# Mutating a minibinder against a GatB/YqeY domain-containing protein

Target, a GatB/YqeY domain-containing protein: MTTLKNQITDVLKATMRAKEMGKLTVIRGLQAAIKQIEVDERIELDDNQVLAVIEKQIKQRKESVKAFEGAGREDLASKEQAEIEILSQFLPEAMSEDELDSLIAQTIEAQGATSMKDMGKVMNSLRPIIAGRADPAQVSAKIKAKLG

Starting binder: MSEDKSEEDEQKKDILRALAYKFKRYLAEKGIDLSSPSVLEKLKEFLKEFNFDPDVEEVYRIALEIFRER

In silico complex, binder last:
């Protein structure tokens, strides 16, 4: 029942007690990114919006890993990779292929979905369940395979 | 803007973008606005430790683009 923002704060406190300064910097940076959006848009982010911030932060770092590896800078690439691992702890456990396939089939049946016109309806039902646990592009492809 | 066709130019742009991401995170952590008058000086100091000798103004321009992308 703890919000994701609260989980991030709890990990920050544990990181401070453990004196892991590199990890602390990453978690504070994540909190700063969340706060920037909340101030700029005058909102409070819910868990799905916080997950989107985390996923974007990971994506940017994966781009940086490739760039630094391409430049022969494994020292910089490995630092980025370590930060990805720190951020990944806040993602929910990934769904297995079997879990995802079952969920998609159940949702299609429950919505009475029969064609690609129903994609949005199916995806809207799935979105809160799969957030941070499955790649939306993969999920869309699996739905298309069943409806098309 | 017309000179980004070589493989070396593409790799250089990827590196500059990676550095701009790192700088954006640094500024956010420190609470420093990208429009702050000392940002270019801070970027120059920030970039010294990476031993790439990048064009500071180019990294700054990319950082501005990243801020707009949201």
């Amino acid at each position: 029942m703890t919000t994701l923002k609260n989980q991030i704060t709890d990990v920050l406190k544990a990181t401070m007690r453990a004196k892991e300064m590199g990890k602390l910097t990453v978690i504070r940076g994540l909190q700063a990114a969340i706060k920037q959006i909340e101030v700029d848009e005058r909102i409070e982010l819910d868990d799905n919006q916080v997950l989107a911030v985390i996923e974007k932060q990971i994506k940017q770092r994966k781009e940086s890993v490739k760039a630094f590896e391409g430049a022969g800078r494994e020292d910089l690439a490995s630092k980025e990779q370590a930060e990805i691992e720190i951020l990944s702890q806040f993602l929910p456990e990934a769904m297995s292929e079997d879990e995802l396939d079952s969920l998609i089939a159940q949702t299609i049946e429950a919505q009475g979905a029969t064609s690609m016109k129903d994609m949005g309806k199916v995806m809207n039902s799935l979105r809160p369940i799969i957030a941070g646990r499955a790649d939306p592009a993969q999920v869309s492809a699996k739905i298309k395979a069943k409806l098309g | 803007m017309s000179e980004d066709k070589s493989e070396e130019d593409e790799q250089k742009k990827d590196i500059l973008r990676a550095l701009a991401y790192k700088f954006k995170r640094y500024l956010a952590e420190k609470g420093i606005d990208l429009s702050s008058p000392s940002v270019l000086e801070k970027l120059k100091e920030f970039l010294k430790e990476f031993n790439f000798d990048p064009d500071v103004e180019e990294v700054y321009r990319i950082a501005l683009e990243i801020f707009r992308e949201r």

Every structure and binding effect described here was predicted by computation, not measured.

1. With Ile15 to Val and Arg25 to Trp, the binder was predicted to bind about as well as the starting design, which remained the working design. On the binder's first helix, Val15 shifted from target Ala71 to Ala67. Arg25 had formed a salt bridge with target Glu80 while lying near the like-charged Arg61, whereas Trp25 rested against target Gln57, Gln60 and Arg61. Binder Lys22 left target Phe68 and gained a salt bridge to Glu83, so gains and losses may have cancelled.

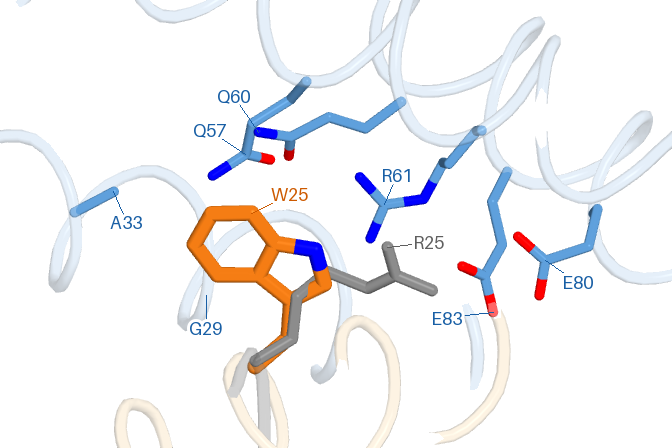
Arg25 to Trp near target Gln57, Gln60, Arg61 and Glu80, with the old side chain gray, the new one orange and target residues blue. Only one of the repeated predictions is pictured each time, with dashes for its possible hydrogen bonds; some don't hold up in repeat predictions, and the text doesn't count them.

2. For Glu29 to Leu with Leu40 to Lys, predicted binding improved, and this candidate became the working design. Glu29, on the first helix, had only grazed target Thr25 and Ala32, while Leu29 settled against target Arg28, whose long aliphatic stem can suit a hydrophobic neighbor. Binder position 40, on the second helix, made no lasting contact either way. Leu29 was the likelier contributor, though it was not tested alone.

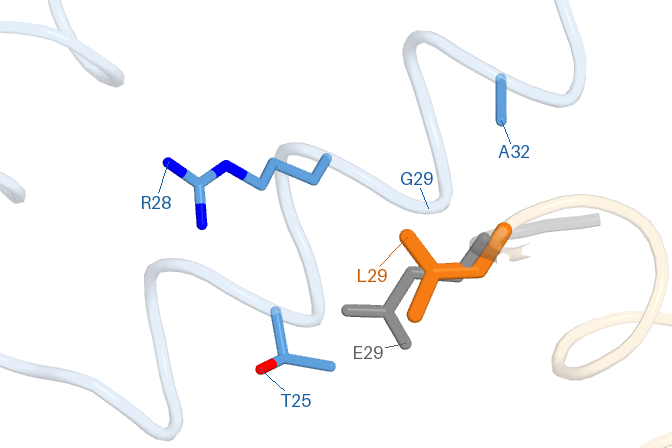
Glu29 to Leu beside target Thr25, Arg28, Gly29 and Ala32.

3. Tyr21 to Lys and Glu69 to Trp, placed in the working design, shifted predicted binding sharply for the worse. Tyr21 had lain against target Gln60 and Glu63 and hydrogen-bonded to the latter. Lys21 offered a salt bridge to Glu63, perhaps a poor substitute for the ring's broad surface. On the third helix, Trp69 lost the glutamate's faint contact with target Lys56.

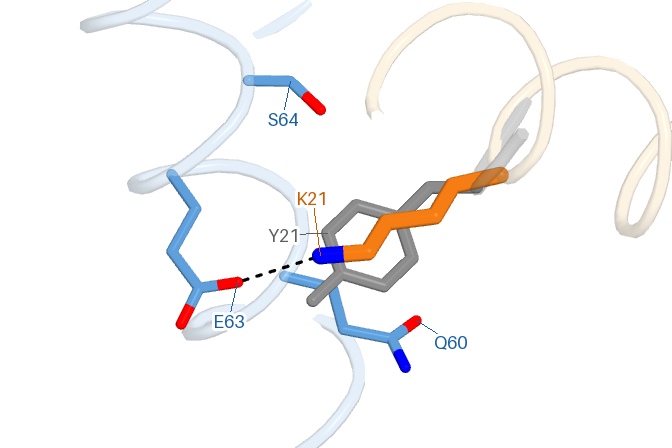
Tyr21 to Lys beside target Gln60, Glu63 and Ser64.

4. The binder bearing Lys22 to Arg and Arg25 to Val was predicted to underperform the working design. Lys22 had both touched target Phe68 and paired with Glu80. Arg22 bridged target Glu80 and Glu83, but left Phe68 and approached the positive Arg61 and Lys79. Val25, apparently too short to reach the arginine's partners, only brushed target Gly29.

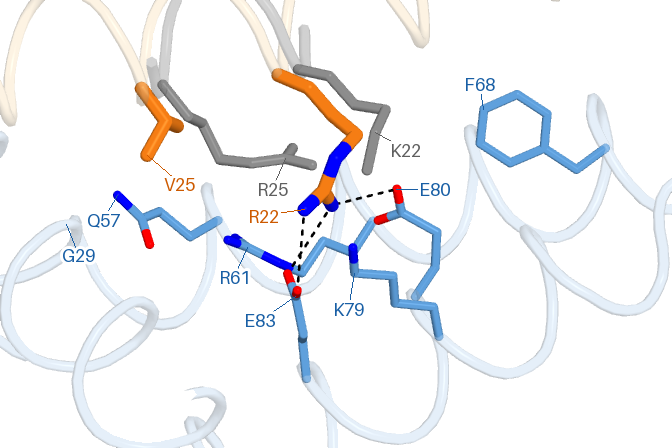
Lys22 to Arg and Arg25 to Val among target Arg61, Phe68, Lys79, Glu80 and Glu83.

5. Ala18 to Tyr with Arg25 to Glu drew a prediction of much weaker binding. The complex could not be modelled reliably, leaving the new contacts unknown. Ala18 had fitted against target Ser64 and Phe68, where a ring might lack room, and Glu25 would put a negative charge where arginine had paired with target Glu80.

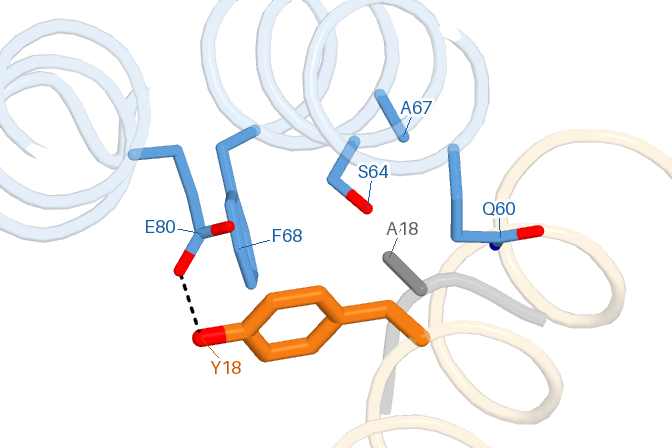
Ala18 to Tyr near target Ser64, Ala67 and Phe68.

6. The computed effect of Ala18 to Phe with Phe52 to Tyr was strongly unfavorable, again without a trustworthy binding arrangement. Phe52, in a binder loop, had nestled against target Phe68, Arg73 and Leu76, a largely nonpolar surface that might resent an added hydroxyl. Crowding at binder position 18 was equally plausible.

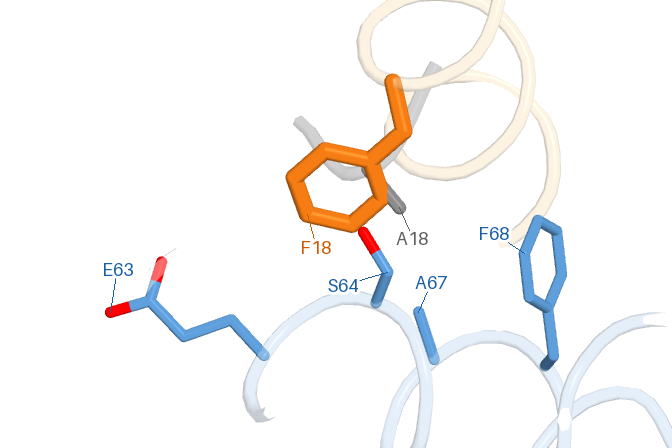
Ala18 to Phe near target Ser64, Ala67 and Phe68.

7. With Arg25 to Phe and Phe52 to Gly, the binder was expected to bind far worse. Phe25 touched target Val26, Gly29, Gln57 and Arg61 but could not keep the Glu80 salt bridge. Gly52, having no side chain, gave up the loop's hold on target Phe68, Arg73 and Leu76. Binder Lys22 also left Phe68, further uncovering that hydrophobic patch.

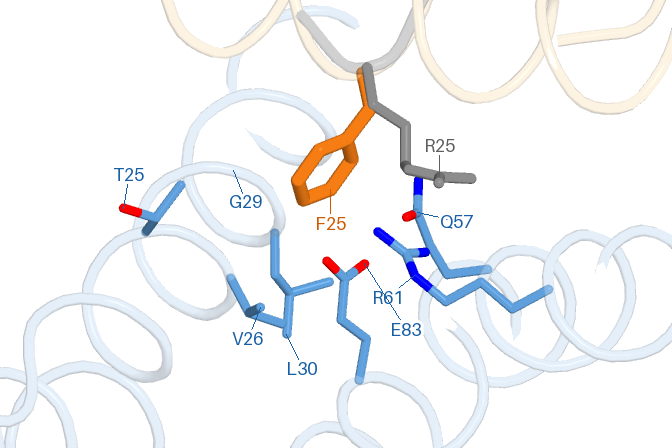
Arg25 to Phe among target Val26, Gly29, Gln57 and Arg61.

8. For Ala18 to Tyr with Arg25 to Gly, predicted binding was greatly weakened, and the binder could not be placed with confidence. Glycine removed the side chain that had reached target Arg61 and Glu80. Still, every candidate with a ring at binder position 18 had met this fate despite different accompanying mutations, suggesting little room against target Ser64 and Phe68.

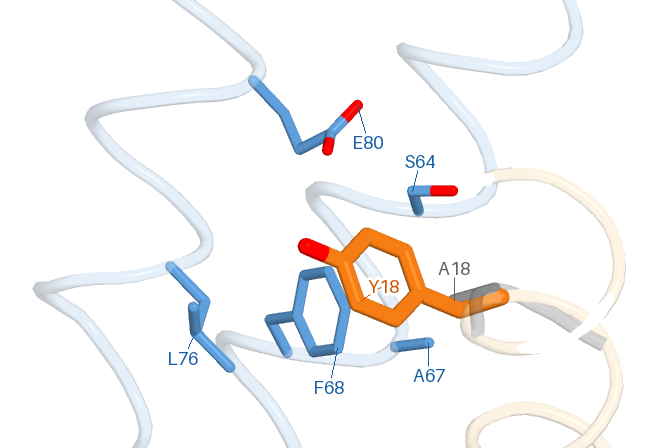
Ala18 to Tyr, laid onto the earlier design's pose, near target Ser64, Ala67 and Phe68.

9. Ile15 to Phe and Lys22 to Tyr, introduced together, shifted computed binding very unfavorably. Phe15 kept target Ala71 and reached Phe68, while binder Phe52 lost contact with that same ring. Tyr22 lay against target Leu76 and Lys79, abandoning Phe68 and the Glu80 salt bridge. Binder Leu29 also left target Arg28, so the larger side chains may have disturbed the fit along the helix.

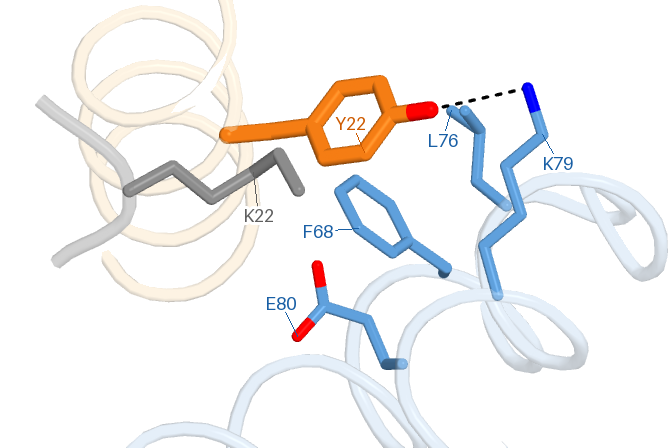
Lys22 to Tyr among target Phe68, Leu76, Lys79 and Glu80.

10. The binder bearing Ile15 to Trp and Arg17 to His fell far short of the working design in predicted binding. Trp15 covered target Ala67 as well as Ala71, and His17 lost the arginine's slight touch on target Glu63. Binder Tyr21 lost its hydrogen bond to Glu63, and binder Phe52 again parted from target Phe68, hinting that bulk at position 15 unsettled the loop's packing.

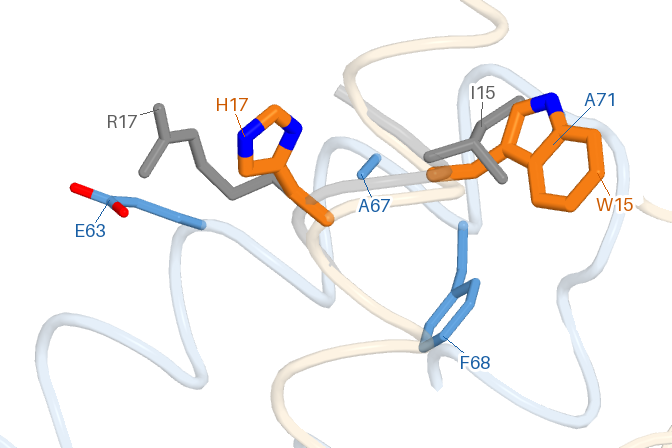
Ile15 to Trp and Arg17 to His near target Glu63, Ala67, Phe68 and Ala71.

11. Arg17 to Phe with Leu19 to Val drew a much worse binding prediction. Phe17 found no stable partner, and the shorter Val19 scarcely reached target Phe68, which Leu19 had rested on. Binder Tyr21 lost its hydrogen bond to target Glu63, Phe52 its contact with target Arg73, and Arg70 its salt bridge to target Asp40. A small gap at the hydrophobic patch may have loosened the wider interface.

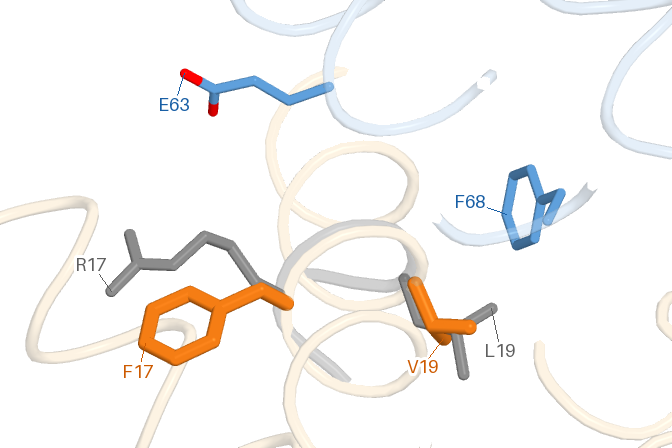
Leu19 to Val and Arg17 to Phe near target Phe68 and Glu63.

12. The predicted effect of Lys22 to Arg with Asn51 to Tyr was unfavorable. Arg22 again paired with target Glu80 and Glu83, approached the like-charged Lys79 and left Phe68. In the loop, Tyr51 merely skimmed target Arg73, as asparagine had, while binder Phe52 lost target Phe68 and Arg73. Extra charge pairing apparently did not repay the lost packing.

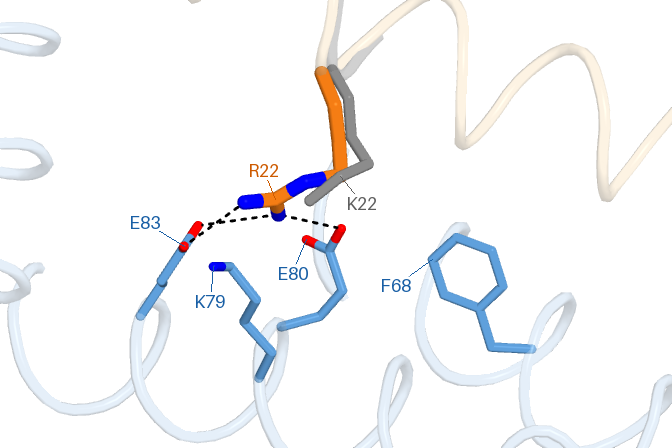
Lys22 to Arg among target Phe68, Lys79, Glu80 and Glu83.

13. With Arg25 to Phe and Leu29 to Ile, the binder was predicted to bind worse. Phe25 again traded the salt bridge to target Glu80 for contacts with Val26, Gly29 and Gln57, and Ile29 moved from target Arg28 to Thr25 and Gly29. The drop was smaller than when Phe25 accompanied Gly52, consistent with an important role for binder Phe52.

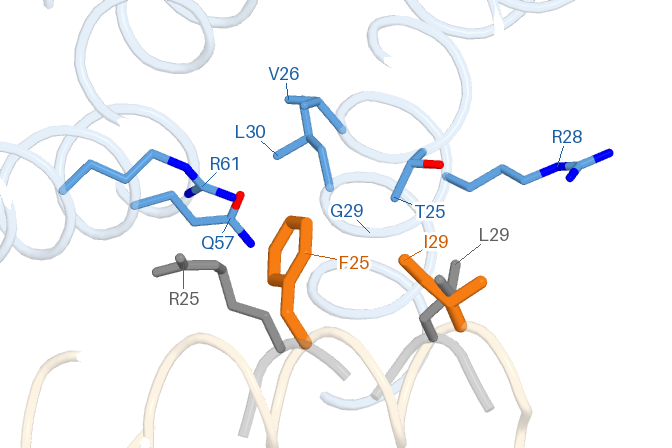
Arg25 to Phe and Leu29 to Ile near target Thr25, Val26, Arg28, Gly29 and Arg61.

14. For Ala28 to Glu with Lys42 to Met, computed binding improved, and both mutations entered the working design. On the first helix, Ala28 had hardly reached target Ala32, whereas the longer Glu28 lay against target Ala33, and binder Leu29 added target Gly29. Binder position 42, on the second helix, had no persistent contact before or after. Closer packing, with no new salt bridge, could explain the gain, though neither mutation was isolated.

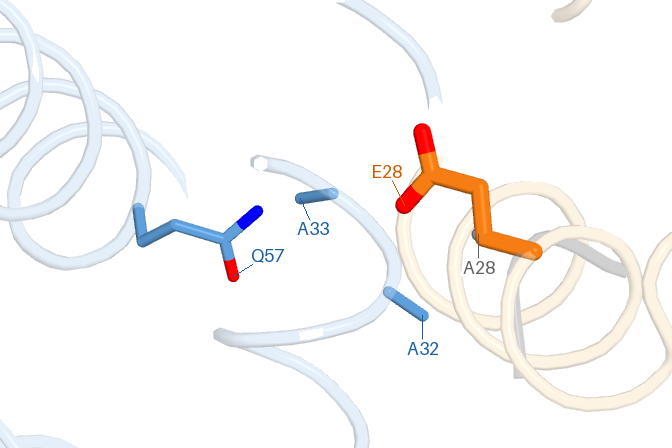
Ala28 to Glu near target Ala32, Ala33 and Gln57.

15. Tyr21 to Ala and Glu28 to Asp, placed in the working design, shifted predicted binding unfavorably. Ala21 lost the packing and hydrogen bond with target Glu63 and only grazed Gln60. Asp28 kept the charge but, being a carbon shorter, missed target Ala33. Binder Arg70 also lost its backbone hydrogen bond to target Lys56. Both shortened side chains seemed to lack the necessary reach.

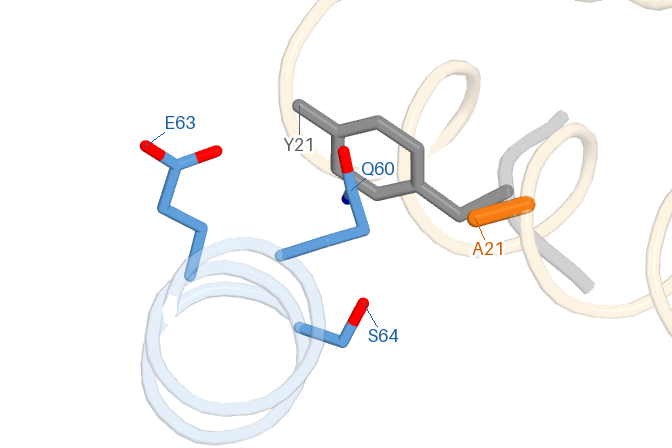
Tyr21 to Ala beside target Gln60, Glu63 and Ser64.

16. The binder bearing Glu28 to Ile and Phe52 to Val was modelled as binding less well than the working design. Ile28 moved from target Ala33 to Ala32. Phe52 had spanned target Phe68, Ala71, Arg73 and Leu76, but Val52 only brushed Arg73. Hydrophobicity without the ring's size was probably insufficient, even though binder Ile15 now touched Phe68.

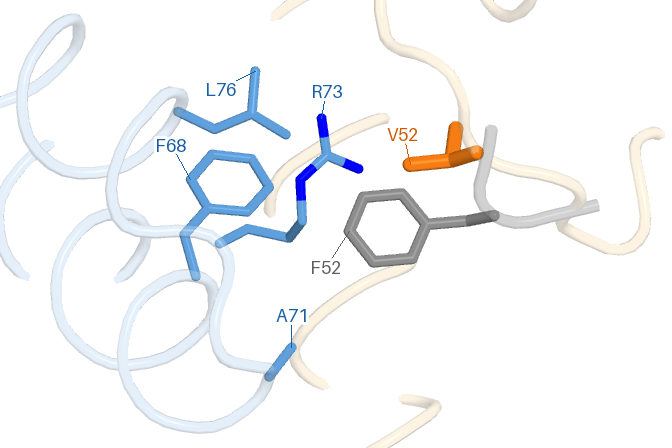
Phe52 to Val among target Phe68, Ala71, Arg73 and Leu76.

17. Asp14 to Ala with Glu28 to Ile made no clear difference to predicted binding, and neither was kept. On the first helix, Ala14 sat against target Ala67, which aspartate had only skimmed. Ile28 touched target Ala32, Ala33 and Gln36, while binder Leu29 lost target Gly29. Position 28 thus seemed not to require a charge, pointing toward Val52 as the previous candidate's main liability.

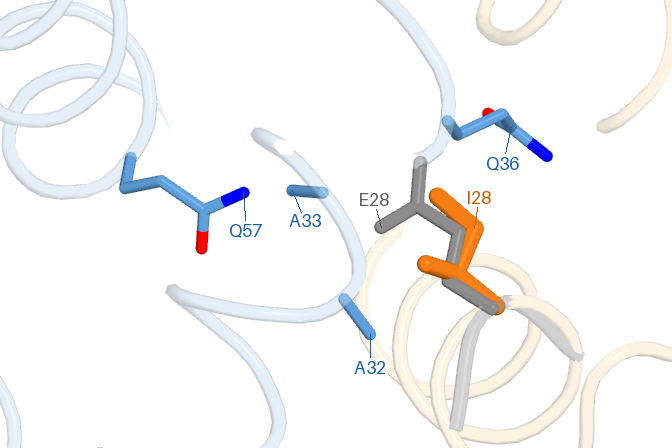
Glu28 to Ile near target Ala32, Ala33 and Gln36.

18. The computed effect of Arg25 to His with Leu29 to Tyr was unfavorable. His25 touched target Gln57 and Arg61 but lost the Glu80 salt bridge. Tyr29 kept target Arg28 and exchanged Gly29 for Thr25, perhaps fitting less snugly than leucine. The contacts did not show which mutation mattered more.

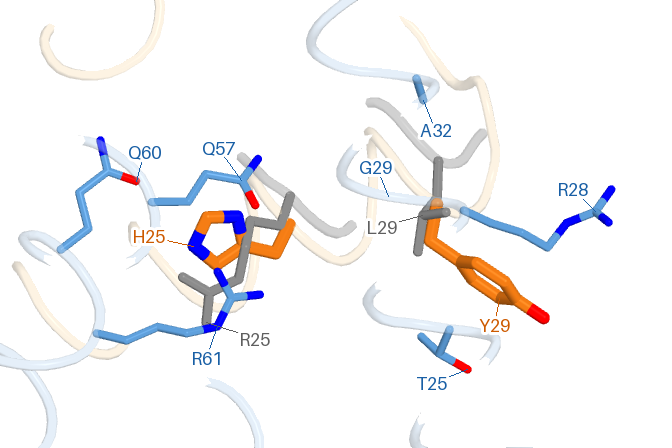
Arg25 to His and Leu29 to Tyr near target Thr25, Arg28, Gly29, Gln57 and Arg61.

The best design overall was candidate 14, carrying Ala28 to Glu, Glu29 to Leu, Leu40 to Lys and Lys42 to Met. It was predicted to bind better than the start, with a confidently modelled interface.

Final binder: MSEDKSEEDEQKKDILRALAYKFKRYLELKGIDLSSPSVKEMLKEFLKEFNFDPDVEEVYRIALEIFRER

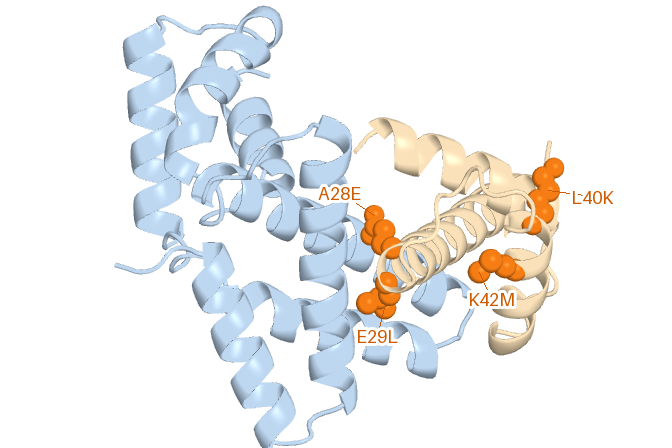
The whole final complex, with the target pale blue, the binder pale orange and side chains that differ from the start as orange spheres.

The predictions favored a close hydrophobic fit around target Phe68, Ala71 and Leu76: a small Ala18, medium-sized Ile15 and Leu19, and a full ring at Phe52 on the binder. Beside this patch, they favored binder Tyr21 against target Gln60 and Glu63, and Lys22 both touching target Phe68 and pairing with Glu80. Binder Arg25 also paired with Glu80, and only tryptophan, accompanied by Val15, replaced it without a predicted loss. Farther along the helix, they favored leucine at binder position 29 against target Arg28 and Gly29, and a side chain at 28 long enough to reach target Ala33.

Since mutations came in pairs, individual preferences remained inferences. With that caution, the predictions argued against rings at binder positions 15 and 18, smaller side chains at 19, 21 and 52, and extra salt bridges gained at the expense of packing on target Phe68.